Interviewer: The target is a retrotransposon gag domain-containing protein from unclassified Candidatus Bathyarchaeota.

Target sequence: MWKARTMPKTGEEVKRFFDCLLERRFSEAERLLENIRRGRLGGEEFKAGYLKALEGMLLSSRSGDERDFLNRASLTPQNLKRYGREFRRIMKMGVKPPFDQGFLSAWMDLISHRLGSQGSPKR

Starting nanobody: QVQLVESGGGLVQAGGSLRLSCAASGFTISGIFVHWYRQAPGKEREWVAAIFSLANFTHYADSVKGRFTISRDNAKNTVYLQMNSLKPEDTAVYYCNVDVDGDDEEDQDYWGQGTQVTVSS

In silico complex, binder last:
């Protein structure tokens, strides 16, 4: 049985991954994603769903499509709050298996992270 | 004015396929979530799938995973639901739904009139 006496905080690596996505540091984001894969993140199915979402975010950001959510510079706190409500709405629709819970949680965590980064804008 | 028009429904034998369309006007689908729901006679409306175009996000109800695919064509302002391996229990009126704009207390929830899908055994 694998033991995690001093495991790196997977939550901190996820926050760092989001930073790298938003700053378009994709090689570092890939490295962090590999670290997250090796870390602990809920149960096996939850982790699989969570990772699926992170992988999708990275792929979308790398595409350079300006219509993609992560590539739009003009996203506002109001819009981010609305998107968070939609993800939470979907989470509550029916009984979600752990994979889906993980998948949706990753998106909700990204929204919360971005809102935290914009919570105190300087003028 | 906001309008949603579903099309593409019909009668199909079990195992068959249909593609539904949800054409939107009065707003642009790229910045909002678009949902598909369905309702069989005598049953409550059931959520089927969602797409959020800006994030390339898609998600599905367990009952349709692997069989249904939601997609979009932003140039036509249209969302699609490709339904494969159809089963009699997929028989329902299918609706698309958007929740455009508004503060938390003033959701502007729009529904199309629906398109009938009938799957015979």
């Amino acid at each position: 049985m694998w033991k995690a006496r001093t495991m790196p905080k997977t939550g901190e690596e996820v926050k760092r991954f989001f930073d790298c996505l938003l700053e378009r540091r994709f090689s570092e984001a890939e490295r962090l994603l590999e670290n997250i894969r090796r870390g602990r993140l809920g149960g096996e199915e939850f982790k699989a769903g969570y990772l699926k979402a992170l992988e999708g975010m990275l792929l979308s950001s790398r595409s350079g499509d300006e219509r993609d959510f992560l590539n739009r510079a003009s996203l506002t706190p109001q819009n981010l709050k609305r998107y968070g409500r939609e993800f939470r709405r979907i989470m509550k629709m029916g009984v979600k298996p752990p994979f889906d819970q993980g998948f949706l949680s990753a998106w909700m965590d990204l929204i919360s992270h971005r809102l935290g980064s914009q919570g105190s804008p300087k003028r | 004015q906001v309008q949603l028009v579903e099309s593409g429904g019909g009668l199909v034998q079990a195992g068959g396929s249909l593609r539904l369309s949800c054409a939107a006007s009065g707003f642009t689908i790229s910045g909002i979530f678009v949902h598909w729901y369905r309702q069989a006679p005598g049953k409550e409306r059931e959520w089927v799938a969602a797409i959020f175009s800006l994030a390339n996000f898609t998600h599905y109800a367990d009952s349709v995973k692997g069989r249904f695919t939601i997609s979009r064509d932003n140039a036509k302002n249209t969302v699609y639901l490709q339904m494969n391996s159809l089963k009699p229990e997929d028989t329902a009126v299918y609706y698309c739904n958007v929740d455009v704009d508004g503060d938390d207390e003033e959701d502007q929830d729009y529904w199309g009139q629906g398109t009938q899908v009938t799957v015979s055994s």

All structures and changes in binding discussed here are computed predictions, not experimental observations.

What does F52L do, numbering sequentially along each chain?

Designer: The binder's Phe52, in CDR2, rests against target Phe69 and Tyr83. The mutant is predicted to bind better and becomes the reference, the design that further mutations build on. Leucine keeps both contacts, and the backbone of binder Gly31 gains a hydrogen bond to target Tyr83. A smaller side chain may let the neighboring loop settle closer.

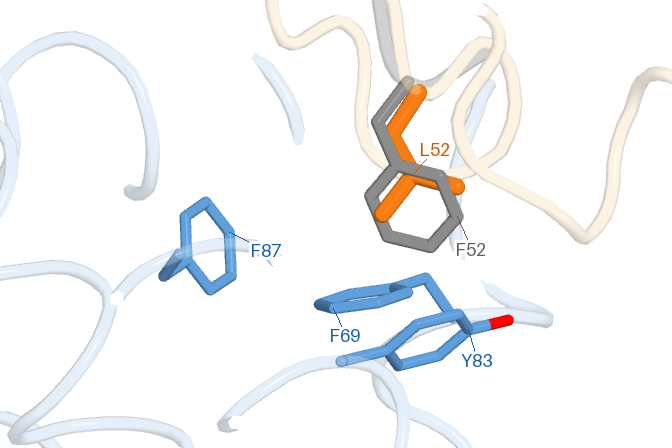
F52L beside target Phe69, Tyr83 and Phe87, with the old side chain gray, the new one orange and target residues blue. Each close-up shows one of several predicted models, with close polar atoms joined by dashes; the description keeps to bonds found in a majority of the models.

Interviewer: What about G31D/F33V/L52I/H59N?

Designer: On the target, Gly31 bonds to Tyr83, Phe33 contacts Tyr83, Glu86, Phe87 and Ile90, Leu52 meets Phe69 and Tyr83, and His59 meets Asp100 and Leu104. Replacing these four binder residues is expected to reduce affinity sharply. The pose shifts, and although Asn59 bonds to target Lys96 and Asp100, Val33 retains only Glu86. Losing the aromatic ring is a plausible cause, but it is not isolated here.

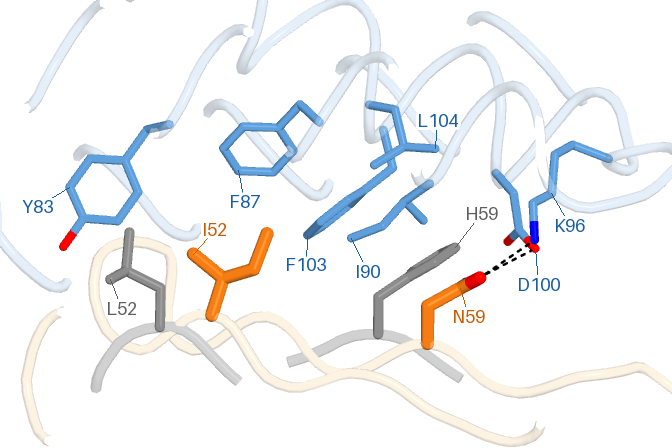
H59N and L52I among target Tyr83, Phe87, Ile90, Lys96 and Asp100.

Interviewer: And G31N/A55L?

Designer: Binder Gly31 has its backbone bond to target Tyr83, while Ala55 touches target Phe69 and Trp107. This pair is expected to enhance affinity and is carried forward. Asn31 keeps the bond, Leu55 adds target Tyr83 to alanine's contacts, and binder Asn56 bonds to target Ser60. Leucine probably fills the space among the aromatic rings more fully, though either mutation could contribute.

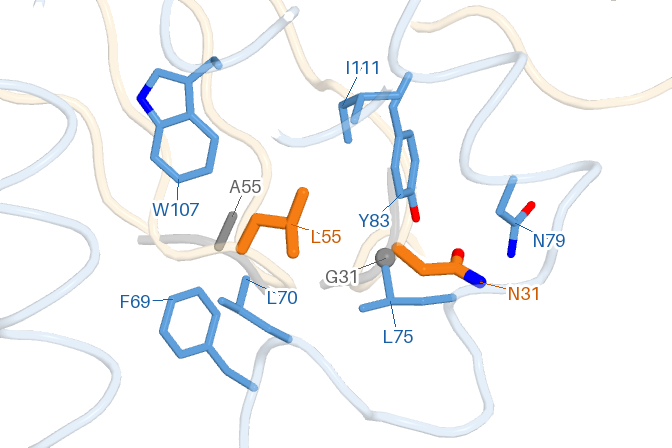
A55L and G31N with target Phe69, Asn79, Tyr83 and Trp107.

Interviewer: How does N31S/F33K/L52F/L55T fare?

Designer: All four original residues contact target Tyr83, with binder Phe33 and Leu55 also covering the hydrophobic surface nearby. The mutant is predicted to bind far worse. No reliable pose emerges, so new contacts are unknown, but putting charged lysine and polar threonine on that surface is likely costly.

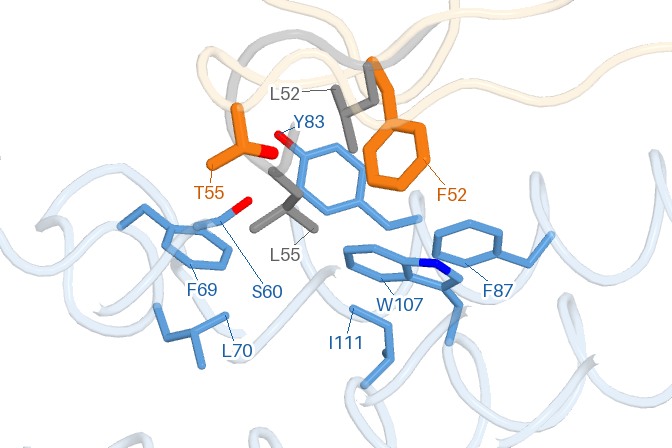
L55T and L52F laid onto the reference pose, near target Phe69, Tyr83, Phe87 and Trp107.

Interviewer: What happens with I32V/L52N/L54A/D101E?

Designer: Binder Ile32 and Asp101 only graze target Arg82. Both leucines lie against target Tyr83, and Leu54 also reaches target Ser74. Predicted binding is about the same, so the reference stays. Asn52 and Ala54 make only faint contact, while binder Asp107 and Asp109 gain salt bridges to target Arg82 and Arg89. Gains may offset losses, or these leucines may contribute little.

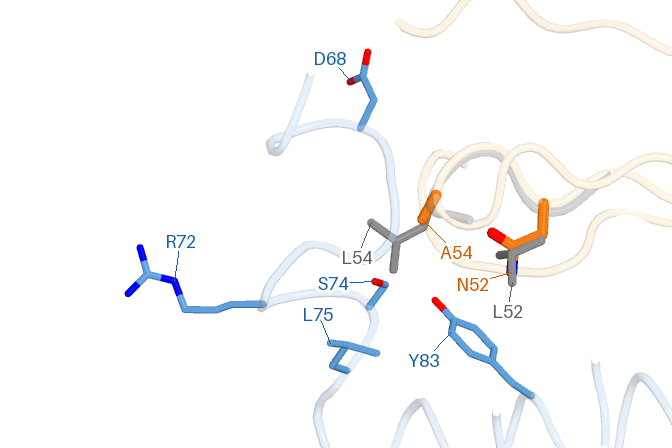
L54A and L52N near target Asp68, Ser74 and Tyr83.

Interviewer: What about L52F alone?

Designer: The binder's Leu52 now contacts only target Tyr83. Restoring phenylalanine is expected to reduce affinity. The ring meets the same tyrosine, and contacts even appear elsewhere, so these do not explain the result. It does agree with the earlier preference for leucine over phenylalanine.

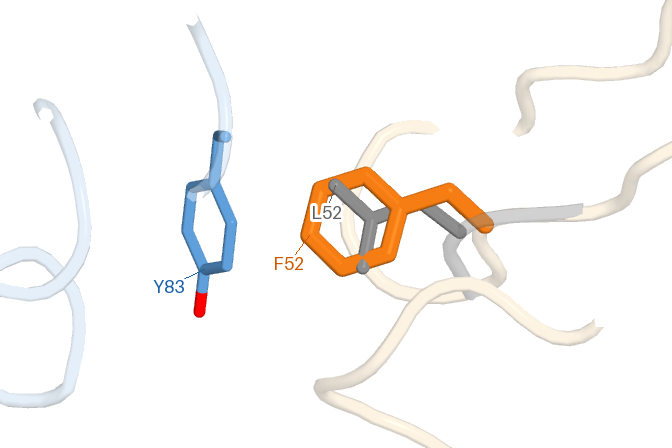
L52F beside target Tyr83.

Interviewer: And N56R?

Designer: Binder Asn56 hydrogen-bonds to target Ser60. Expected affinity is essentially unchanged, and the mutation is not kept. Arginine forms a salt bridge with target Asp68 instead, apparently trading one polar interaction for another of similar worth.

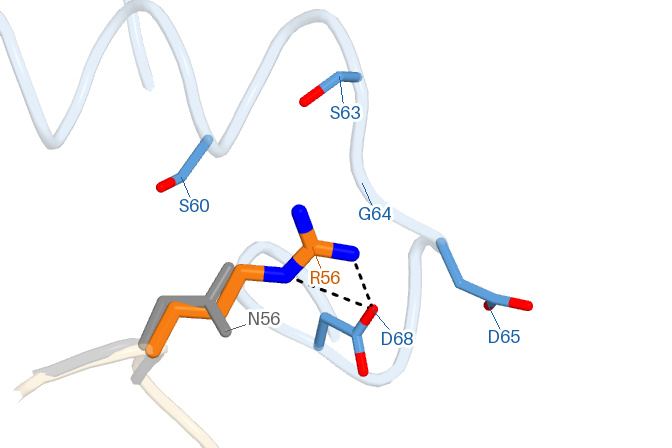
N56R with target Ser60, Ser63 and Asp68.

Interviewer: What does F57I do?

Designer: The binder's Phe57 sits among target Phe87, Ile90, Phe103, Leu104 and Trp107. With isoleucine, the design is predicted to bind much worse. Only the Phe87 and Trp107 contacts survive. Being hydrophobic seems insufficient here, since a shorter, branched side chain cannot span the pocket as the ring does.

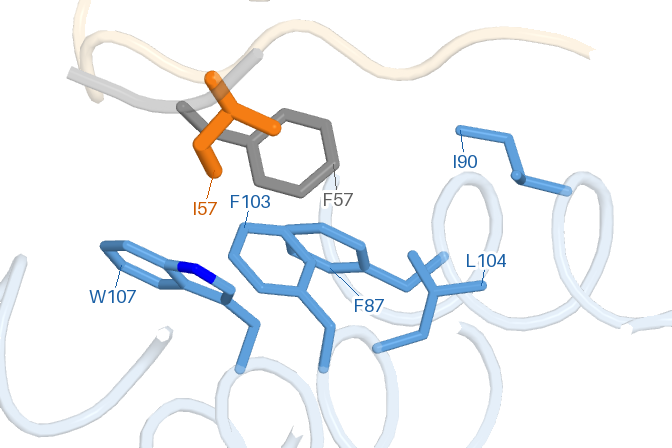
F57I among target Phe87, Ile90, Phe103, Leu104 and Trp107.

Interviewer: How about S30I/L54A/N56R/D99I?

Designer: Binder Ser30 has no stable contact, Leu54 touches target Ser74 and Tyr83, and Asn56 bonds to target Ser60. Binder Asp99 pairs with target Arg89 but lies near the similarly charged Glu86. This mutant is predicted to bind better and becomes the reference.

Ile30 still has no steady partner, and Ala54 only brushes the surface. Arg56 engages the target through hydrogen bonds to Ser63 and the Ser60 backbone, a salt bridge to Asp68 and contact with Phe69. Ile99 lies against target Arg89, and binder Asn31 picks up target Ser74 and Asn79. Relieving charge repulsion at position 99 may help, as may the wider reach of Arg56. But N56R alone is neutral, and no single mutation can take the credit.

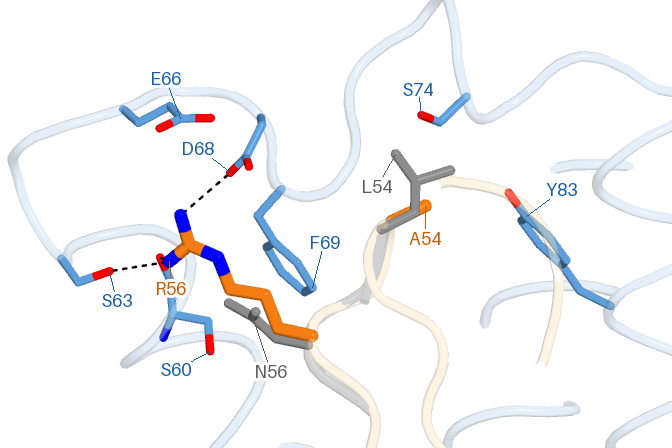
L54A and N56R with target Ser60, Ser63, Asp68, Phe69, Ser74 and Tyr83.

Interviewer: What happens with L55A?

Designer: Binder Leu55 nestles against target Tyr83, Phe87 and Trp107. Shortening it is expected to reduce affinity greatly. Alanine touches target Phe69 and Trp107 but misses the other two rings, and binder Asn31 loses its hold on target Ser74 and Asn79. This single mutation supports the idea that leucine's bulk fills an important hydrophobic space.

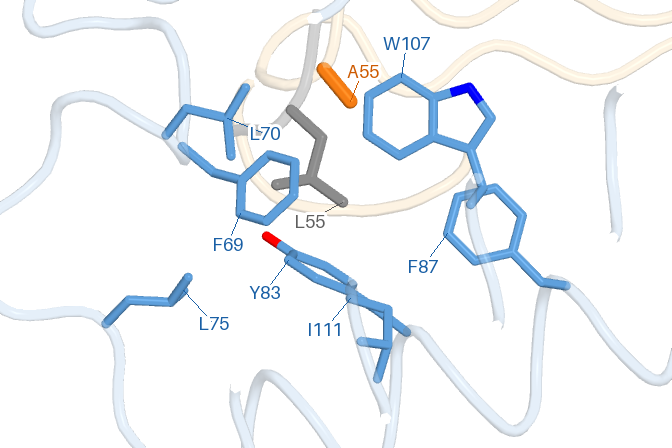
L55A among target Phe69, Tyr83, Phe87 and Trp107.

Interviewer: And D107E?

Designer: The binder's Asp107, in CDR3, forms a salt bridge with target Arg85. The mutant is predicted to bind about equally well, so aspartate stays. Glutamate bridges to both Arg85 and Arg89 on the target. The extra pairing may be worth little because water competes for the charges and a longer side chain costs more to hold still.

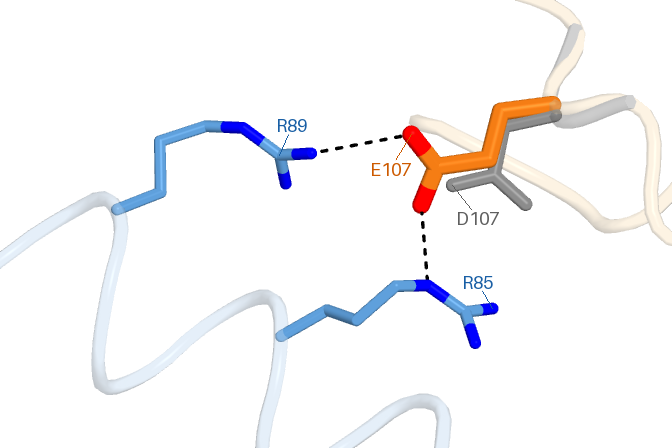
D107E with target Arg85 and Arg89.

Interviewer: What about L55K?

Designer: Binder Leu55 again starts against target Tyr83, Phe87 and Trp107. A large drop in affinity is predicted. Lysine makes no lasting contact with the target. It has the length, but burying its charge among those rings is probably too costly.

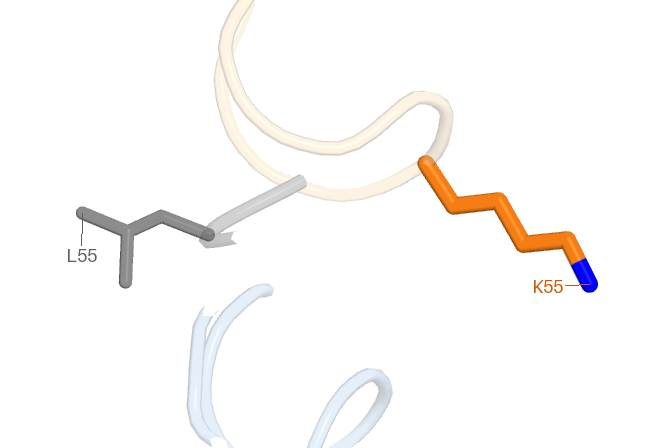
L55K with the reference binder laid onto the new pose, and no target residue close enough to be drawn.

Interviewer: How does N31L/L52I/F57Q/I99Q fare?

Designer: Binder Asn31 bonds to target Ser74, Arg82 and Tyr83 and touches Asn79. Leu52 meets target Tyr83, Phe57 fills its hydrophobic pocket, and Ile99 rests on target Arg89. The combination is predicted to bind far worse. In a shifted pose, Leu31 loses steady contact, Ile52 moves to target Phe87 and Ile90, and Gln99 bonds to target Glu86. Gln57 bonds to target Asp100 but keeps only Phe103 from the pocket. Given F57I, losing the ring probably matters, though the other mutations may add to the damage.

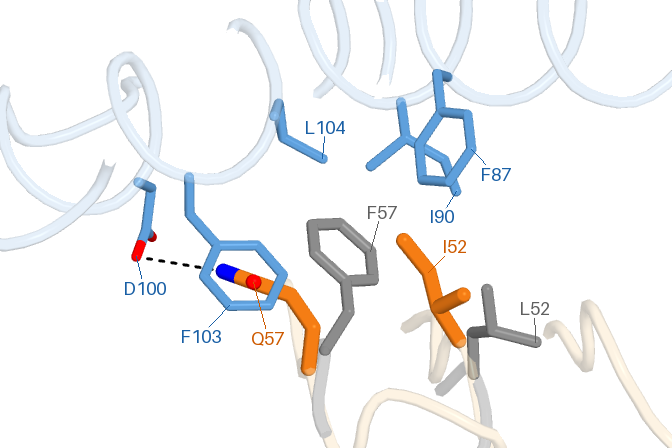
F57Q and L52I with the reference binder laid onto the new pose, near target Phe87, Ile90, Asp100 and Phe103.

Interviewer: What does F33H do?

Designer: The binder's Phe33, in CDR1, lies along a target helix, touching Tyr83, Glu86, Phe87 and Ile90. Histidine is expected to reduce affinity severely, and the binder can no longer be placed with confidence. A smaller, more polar ring apparently cannot stand in for phenylalanine, which fits the mutants carrying valine or lysine here.

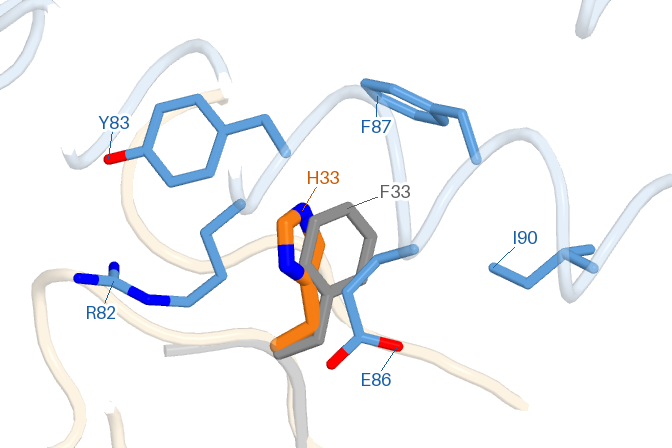
F33H laid onto the reference pose, beside target Tyr83, Glu86, Phe87 and Ile90.

Interviewer: And N31L/L52Y/A54Y/L55Y?

Designer: Binder Asn31 holds its hydrogen bonds, Leu52 touches target Tyr83, Ala54 skims the surface around target Phe69 and Ser74, and Leu55 occupies the aromatic cluster. This mutant is predicted to bind much worse. Without a trustworthy pose, the cause is uncertain. Three tyrosines may overcrowd CDR2, and leucine cannot make asparagine's side-chain hydrogen bonds.

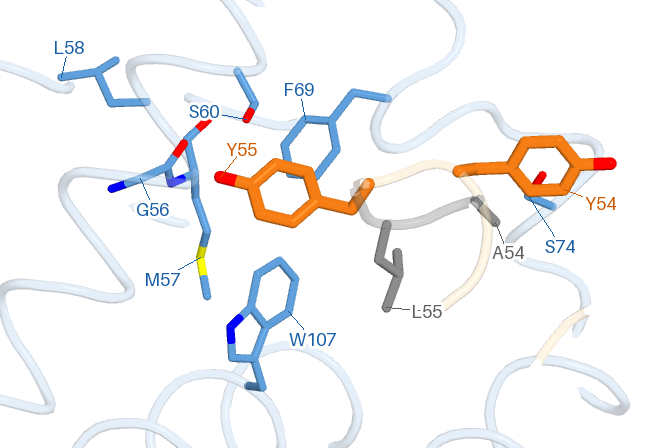
L55Y and A54Y laid onto the reference pose, near target Ser60, Phe69, Ser74 and Trp107.

Interviewer: What about D101L?

Designer: In this reference, binder Asp101 forms salt bridges with target Arg82 and Arg85. The mutation is expected to reduce affinity. Leucine loses both bridges and scarcely reaches Arg85, suggesting that this basic patch prefers an acidic partner.

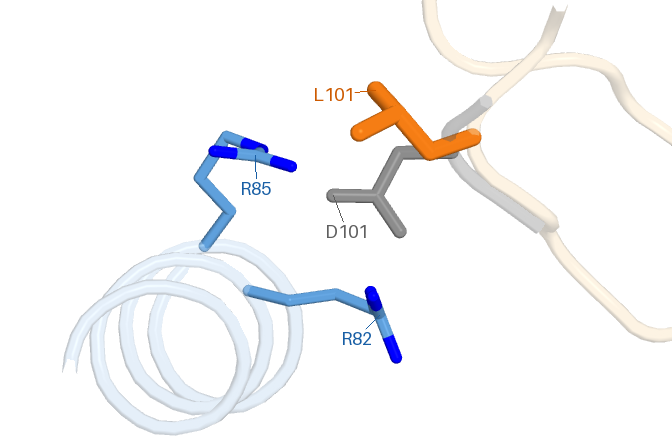
D101L beside target Arg82 and Arg85.

Interviewer: Which design comes out best overall?

Designer: The one carrying S30I/G31N/F52L/L54A/A55L/N56R/D99I. It is predicted to bind far better than the starting nanobody, with a confidently modelled interface.

Final sequence: QVQLVESGGGLVQAGGSLRLSCAASGFTIINIFVHWYRQAPGKEREWVAAILSALRFTHYADSVKGRFTISRDNAKNTVYLQMNSLKPEDTAVYYCNVIVDGDDEEDQDYWGQGTQVTVSS

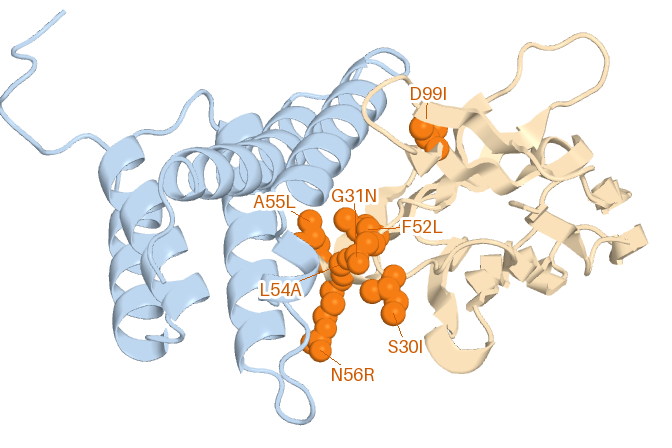
The whole final complex, with the target pale blue, the binder pale orange and side chains that differ from the start as orange spheres.

Interviewer: What does this target want from a binder?

Designer: The predictions favor a hydrophobic core of binder Phe33, Leu55 and Phe57, covering target Tyr83, Phe87, Ile90, Phe103, Leu104 and Trp107. Single mutations at each of these three positions cause large predicted losses. At binder position 52, leucine is preferred to phenylalanine, while position 54 can be small.

Around that core, they favor an acidic residue at binder position 101, facing target Arg82 and Arg85. The best design also has hydrogen-bonding Asn31, Arg56 facing target Asp68, and uncharged Ile99 against target Arg89, though these appear in improvements only alongside other mutations.

The predictions argue against smaller, polar or charged replacements in the core and, less certainly, against crowding CDR2 with large rings. An added salt bridge at the edge is not by itself expected to enhance affinity.